# Editing a minibinder against a CUB domain of human CUB and sushi domain-containing protein 1

The target was a CUB domain, a compact β-sandwich, from human CUB and sushi domain-containing protein 1. The site lay where the face of a sheet meets the neighbouring loops, and the binder was a helical miniprotein of 81 residues.

Target sequence: CGGHLTASSGVILPPGWPGYYKDSLHCEWIIEAKPGHSIKITFDRFQTEVNYDTLEVRDGPASSSPLIGEYHGTQAPQFLISTGNFMYLLFTTDNSRSSIGFLIHYESV

Starting binder sequence: LSEERLRRLLAVFARLQVGPFDPSPFRDNLRAAMEELGISKSELTLEDFLTFLKMVEVVGQNPFSEEEREGLMKAYEELIQ

Computed backbone of the complex, before any changes:
Amino acid sequence: CGGHLTASSGVILPPGWPGYYKDSLHCEWIIEAKPGHSIKITFDRFQTEVNYDTLEVRDGPASSSPLIGEYHGTQAPQFLISTGNFMYLLFTTDNSRSSIGFLIHYESV
Amino acid sequence: LSEERLRRLLAVFARLQVGPFDPSPFRDNLRAAMEELGISKSELTLEDFLTFLKMVEVVGQNPFSEEEREGLMKAYEELIQ
């Protein structure tokens, strides 16, 4: 699951959509825009299992990039914007109950 | 329809589609998404619909079964009527 996303816009959904997301996920997305552009993501919906199923967002292309935030439950911002032309997302779930997950729209800006 | 327009359609459709791909809910949700974007029935060709289905499989990371594909084709036929 996951991927390297190079289109100018699109959506990110967890495995299991349109149902509840799968257990034991480790999904990595790298969004790459053209040099000179930034990436905006919008959280159209967000619901995960509190404390166990988290979405990590970083400003850059790698798991070592600066952390923007870690989100779980229903706590997500309306949008986030990267400083460069990469954004990294990691969705990690355990073997517990799942939920409806998220719908994230991304676009280069 | 352009690829960009189909991606926008997918984004709106995905907000609405939170259950299994049954033909009637699928048709209703796709119709609603088209209405939000001002896309008429005549603008959504069969080629566009098939491309849209491929996009749905990609973002959901889940291929349609043959039974699902048959039901979704019927939903398309009803939608454009």

The target's strands presented the hydrophobic V11 and L103 alongside the more polar D44, R45 and H105. Next to them ran a loop rich in proline and glycine, from L13 to K22, which carried W17 and P18. Nothing was tested at the bench: the structures and all effects on binding came from a model. Each mutant was made from the best design so far, called the incumbent, and compared with it.

1. L10F put an aromatic ring in place of a leucine in the binder's first helix that rested on target V11. The edit was predicted to weaken binding, and the starting design stayed. The model could not place the mutant reliably, so there were no new contacts to inspect. A rigid ring may have been too bulky for the space the leucine occupied against the sheet.

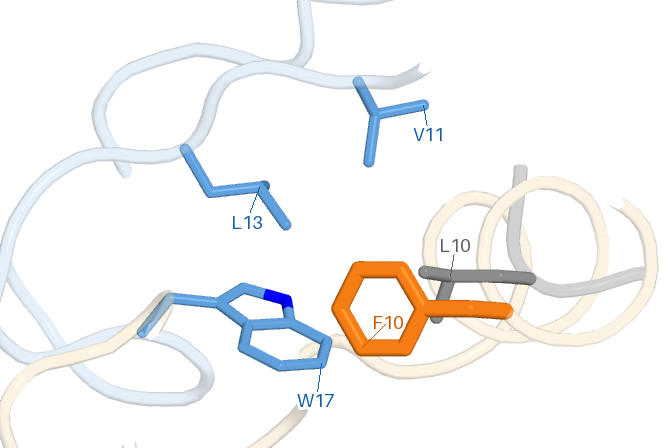
L10F is shown with target V11, L13 and W17, with the old side chain gray, the new one orange and target residues blue. Here and below, any dashes link polar atoms that lie close in one sampled model; the discussion ignores those that don't recur across predictions.

2. G60I added a branched side chain in the binder's third helix, where glycine had only grazed target P15, G16 and W17. The result was a large predicted loss, and the edit was dropped. No dependable binding arrangement emerged. Probably the helix passed so close to the target loop that there was no room for isoleucine.

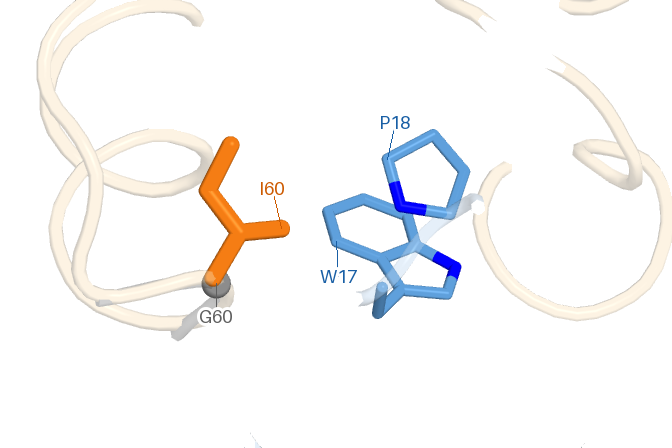
G60I is overlaid on the incumbent's pose, beside target W17 and P18.

3. R15K + T51S made two conservative changes to the binder. R15, in the first helix, lay against target L103, while T51, in the third, had no lasting contact with the target. Predicted binding was essentially unchanged, and neither edit was kept. The lysine still reached L103 and also touched target D44, and the serine stayed clear of the interface. Both edits preserved the character of the old residue, which may be why so little happened.

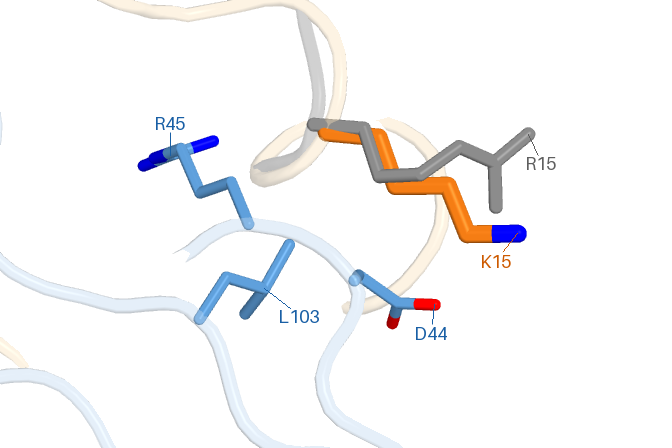
R15K is shown near target D44, R45 and L103.

4. R15D reversed the charge of that same arginine over target L103. By the model, this mutant was about as likely to bind as the incumbent, which remained in place. The aspartate kept the L103 contact, and its backbone formed a hydrogen bond to target R45, but its charge sat near the like charge of target D44. Binder Q17 gained hydrogen bonds, while hydrophobic contacts elsewhere came and went. Either these changes cancelled out or the charge at position 15 mattered little.

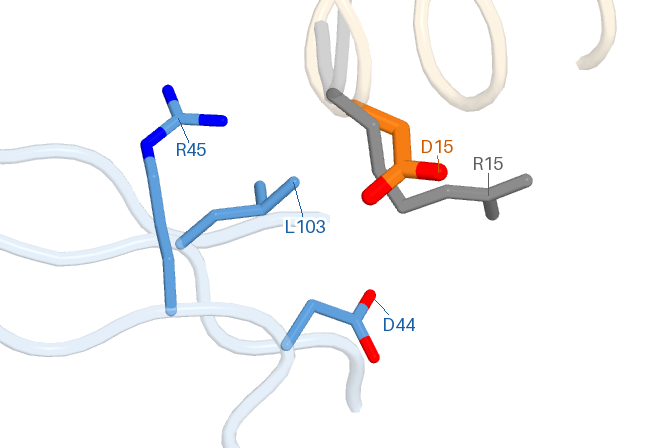
R15D is shown with target D44, R45 and L103.

5. G60L placed leucine at the binder glycine that skimmed target P15, G16 and W17. It was predicted to diminish binding sharply and was discarded. As with isoleucine, the model found no convincing way to seat the binder. Leucine is well suited to helices, so the likelier trouble with both residues was their bulk against the target loop.

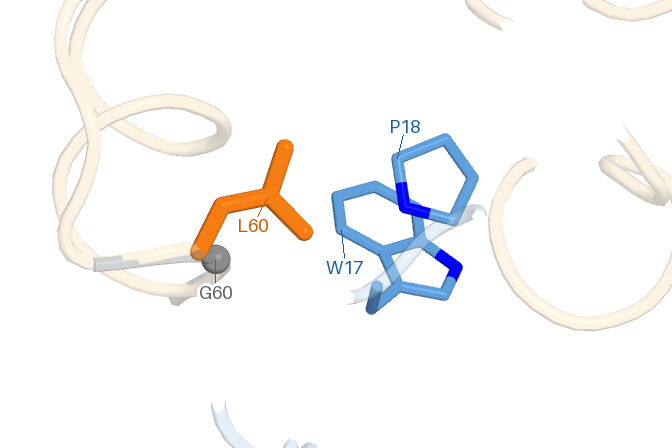
G60L is superimposed on the incumbent's pose, next to target W17 and P18.

6. R15K + P20E changed the arginine on target L103 together with a binder loop proline that brushed target P18. The predicted effect was positive, and this mutant became the incumbent. The lysine stayed on L103, and the glutamate made only glancing contact with target P18 and Y20. Binder L10 now reached target W17 as binder F21 left it, and binder Q17 gained hydrogen bonds to target P18 and R45. Those same shifts had accompanied R15D without benefit, so the contacts did not explain the gain. The neutral third mutant hinted that P20E mattered more than R15K, but neither was tried alone.

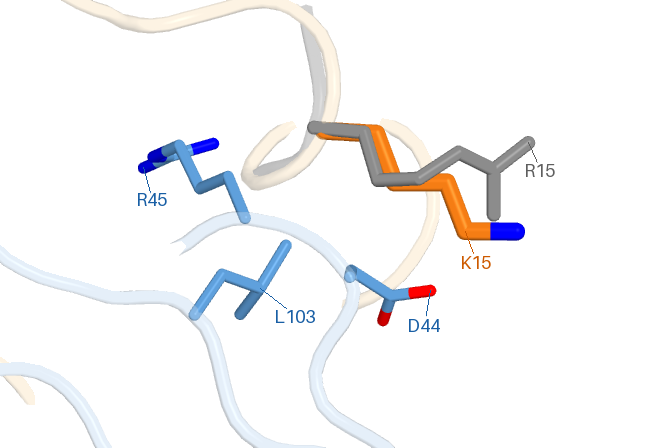
The R15K edit of this pair is shown beside target D44, R45 and L103.

7. Q17Y + V18L altered neighbouring residues in the binder's loop. Q17 had lain against target W17 and P18, hydrogen bonding through its backbone to target W17 and R45 and through its side chain to the P18 backbone. V18 had touched R45. The pair was predicted to weaken binding and was not retained. Leucine preserved the R45 contact, but tyrosine kept only the backbone bond to W17 and the packing against P18. Binder F21 and V56 also came away from P18. Losing the glutamine amide was a plausible cause, although the two edits were not separated.

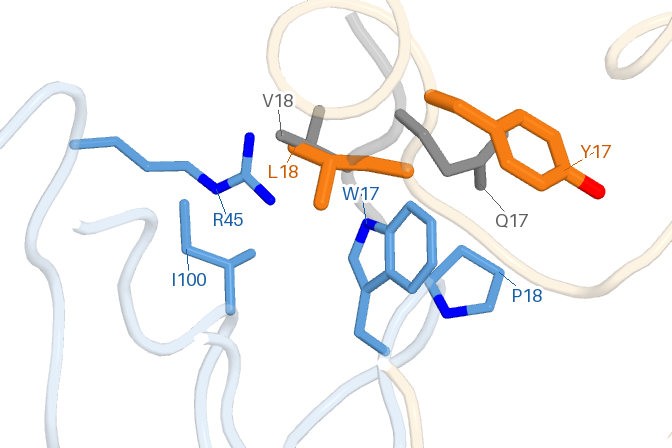
Q17Y + V18L is shown with target W17, P18, R45 and I100.

8. A14G removed a methyl group from the binder's first helix that was tucked against target W17 and L103. The model rated the mutant less likely to bind, so alanine stayed. Glycine retained the position's backbone hydrogen bond to target R45 but lost both hydrophobic contacts. The methyl probably filled a small hollow, and the flexibility of glycine may also have loosened the helix.

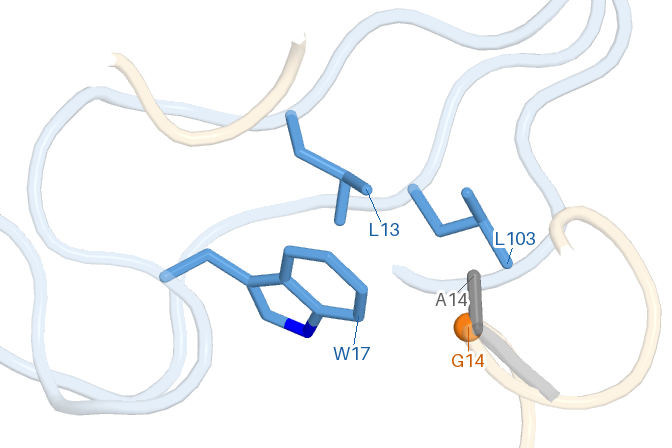
A14G is shown among target L13, W17 and L103.

9. G60H returned to the third-helix glycine, which in the current incumbent made a backbone-to-backbone hydrogen bond with target G16. This gave a predicted loss, and the incumbent stood. Histidine lay against target W17, but the G16 bond disappeared and the binder shifted, rearranging the hydrogen bonds of its A14 and Q17. All three replacements at this position were consistent with glycine allowing a close approach that larger residues obstructed.

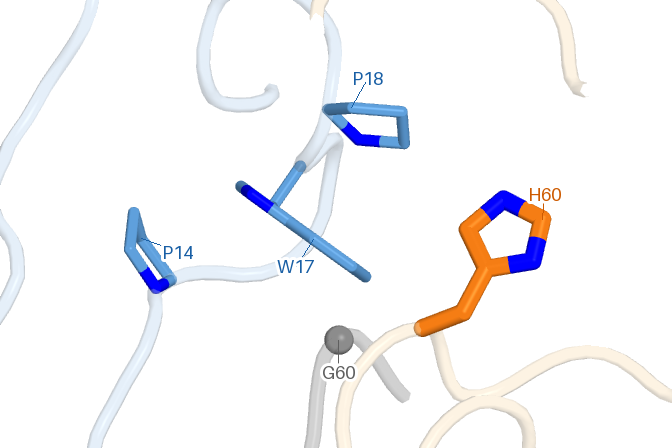
G60H is shown alongside target P14, W17 and P18.

10. N62D put a negative charge on a binder loop residue that touched target G16 and hydrogen bonded to its backbone. The predicted effect was neutral, and the edit was not carried forward. Aspartate stayed against G16 and formed a salt bridge with target K22, but it could not donate the hydrogen bond that the amide had made. One polar interaction seemed to have been traded for another of similar worth.

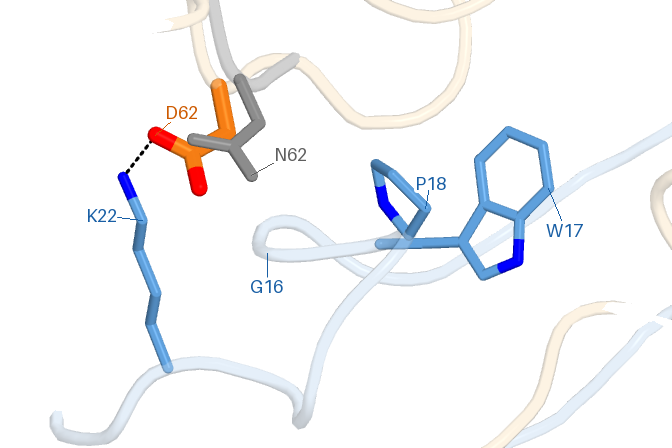
N62D is shown with target G16, W17, P18 and K22.

11. V56M + V59Y enlarged two valines in the binder's third helix. V56 had contacted target W17 and P18, and V59 had contacted target V11, L13 and W17. Together the edits were predicted to diminish binding, and both were dropped. Methionine kept the same partners, whereas tyrosine held V11 and L13 but lost W17. Binder Q17 also lost its hold on W17 and its hydrogen bond to P18. The extra bulk may have pushed the target loop away from Q17, though neither edit could be blamed individually.

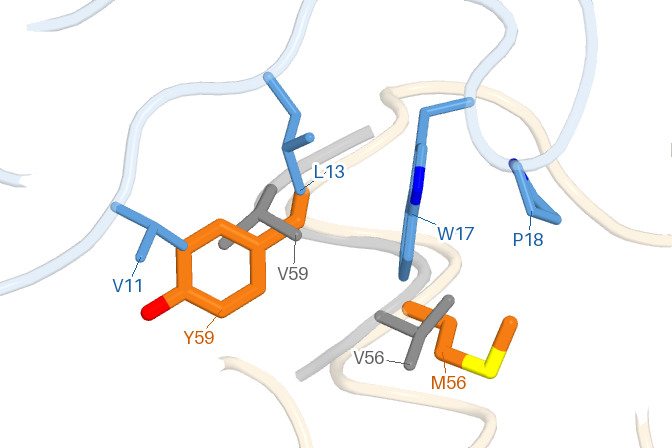
V56M + V59Y is shown against target V11, L13, W17 and P18.

12. G19I replaced a glycine in the binder's loop that lay just within reach of the target's P18, G19, Y20 and I100. The predicted effect was negative, and glycine was retained. Isoleucine did settle against target G19, Y20 and I100, but binder L10 lost target W17, binder V56 lost target P18, and the bond from binder Q17 to P18 broke. New packing at the rim apparently came at the expense of the centre.

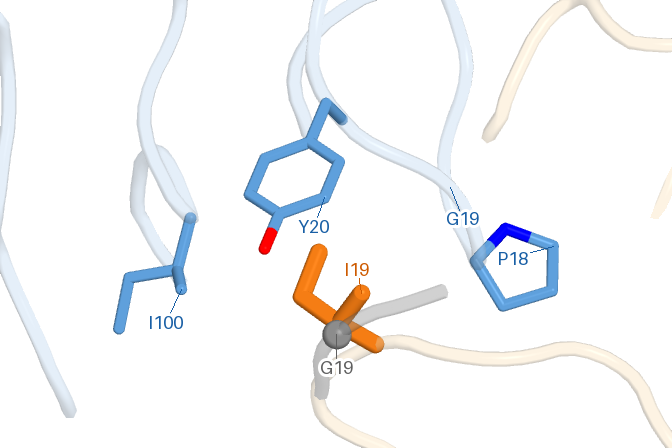
Binder G19I is shown near target P18, G19, Y20 and I100.

13. A11R introduced a long, positively charged side chain in the first helix, where alanine had scarcely reached target V11 and L103. The edit was predicted to strengthen binding, and the mutant took over as incumbent. Arginine lay along target V11 and H105, hydrogen bonded to H105 and formed a salt bridge with target D44. Binder K15 and V18 also gained contacts, although the backbone bond from binder Q17 to target R45 was lost. Arginine probably suited this patch because its aliphatic stem could cover the valine while its charged tip reached the polar residues beyond.

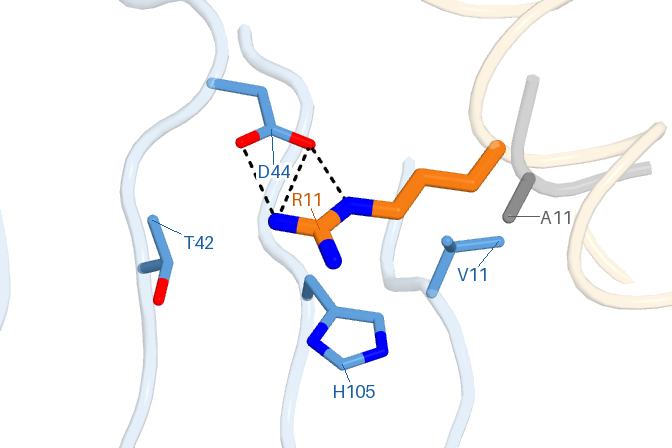
A11R is shown with target V11, T42, D44 and H105.

14. L16K exchanged leucine for lysine at the end of the binder's first helix, a position with no persistent target contact. It brought a predicted gain and was carried forward. The lysine made no lasting contact either, so the interface offered no explanation. A charged residue may simply have suited that part of the binder better than a hydrophobic one.

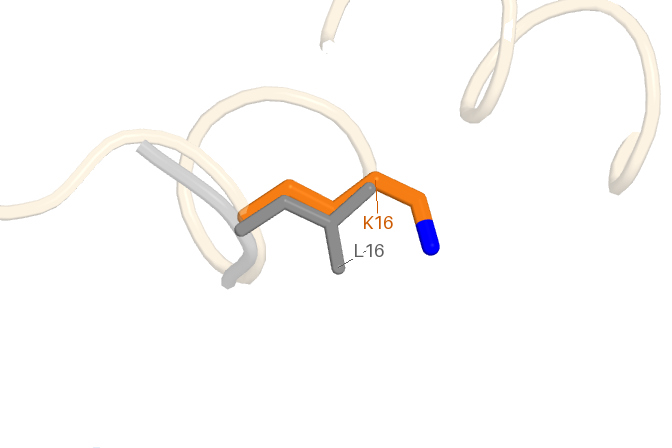
L16K is shown with no target residue near enough to be drawn.

15. R11E reversed the charge of the binder arginine that lay on target V11 and bonded to target D44 and H105. By the model, the mutant was less likely to bind, and arginine stayed. Glutamate touched only V11, with the salt bridge and the H105 interactions gone, and binder L10 and V59 lost their own contacts with V11. Together with A11R, this suggested that the position benefited from a positive group able to reach D44, which an acid would tend to repel.

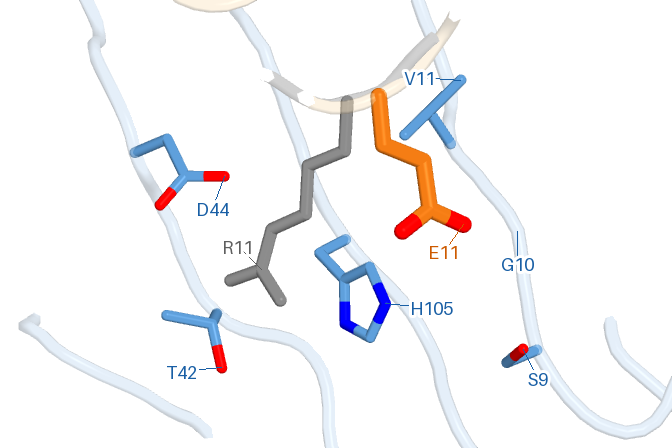
R11E is shown with target S9, G10, V11, T42, D44 and H105.

16. Q17F put a phenyl ring in place of the binder glutamine that rested on target W17 and P18 and hydrogen bonded to both. The outcome was a predicted loss, leaving the incumbent unchanged. Phenylalanine kept the backbone bond to W17 and the contact with P18, but lost the W17 packing and the side-chain bond to the P18 backbone. Binder F21, V56 and F64 all withdrew from P18, and new hydrogen bonds from binder G19 and N62 evidently did not compensate. This single edit echoed the earlier tyrosine mutant and supported the idea that a slender hydrogen bond donor fitted here better than a ring.

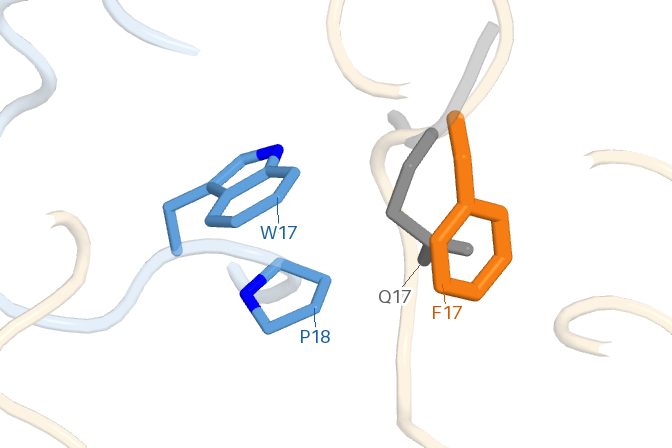
Q17F is shown beside target W17 and P18.

The best design overall was the fourteenth mutant, which differed from the start by A11R + R15K + L16K + P20E. It was predicted to be far more likely to bind than the starting design, and its interface was modelled with confidence.

Final binder sequence: LSEERLRRLLRVFAKKQVGEFDPSPFRDNLRAAMEELGISKSELTLEDFLTFLKMVEVVGQNPFSEEEREGLMKAYEELIQ

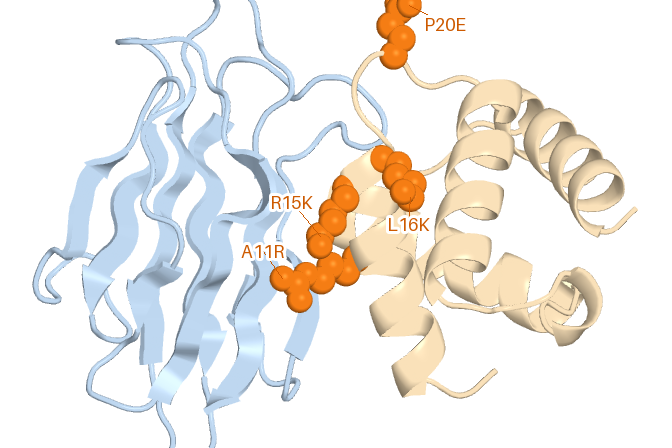
The whole final complex is shown with the target pale blue, the binder pale orange and the side chains of A11R + R15K + L16K + P20E as orange spheres.

Taken together, the predictions favored a binder that fitted closely around target W17 and P18 and covered the adjacent V11, L13 and L103. That surface was carried by binder L10, F13 and A14 in the first helix, Q17 and F21 in the following loop, and V56 and V59 in the third helix, with Q61 and N62 bonding to the target backbone. Among the residues compared, the model preferred leucine at binder position 10, alanine at 14, glutamine at 17, and glycine at 19 and above all at 60. At position 11 it favored arginine, which reached target D44 and H105. Binder positions 15 and 62 tolerated changes of charge, while K16 and the pairing of K15 with E20 were favored for reasons the contacts did not reveal. The predictions argued against aromatic rings at binder positions 10 and 17, an acid at 11, removal of the methyl at 14, enlargement of 56 and 59 together, and bulky side chains at 19 or 60.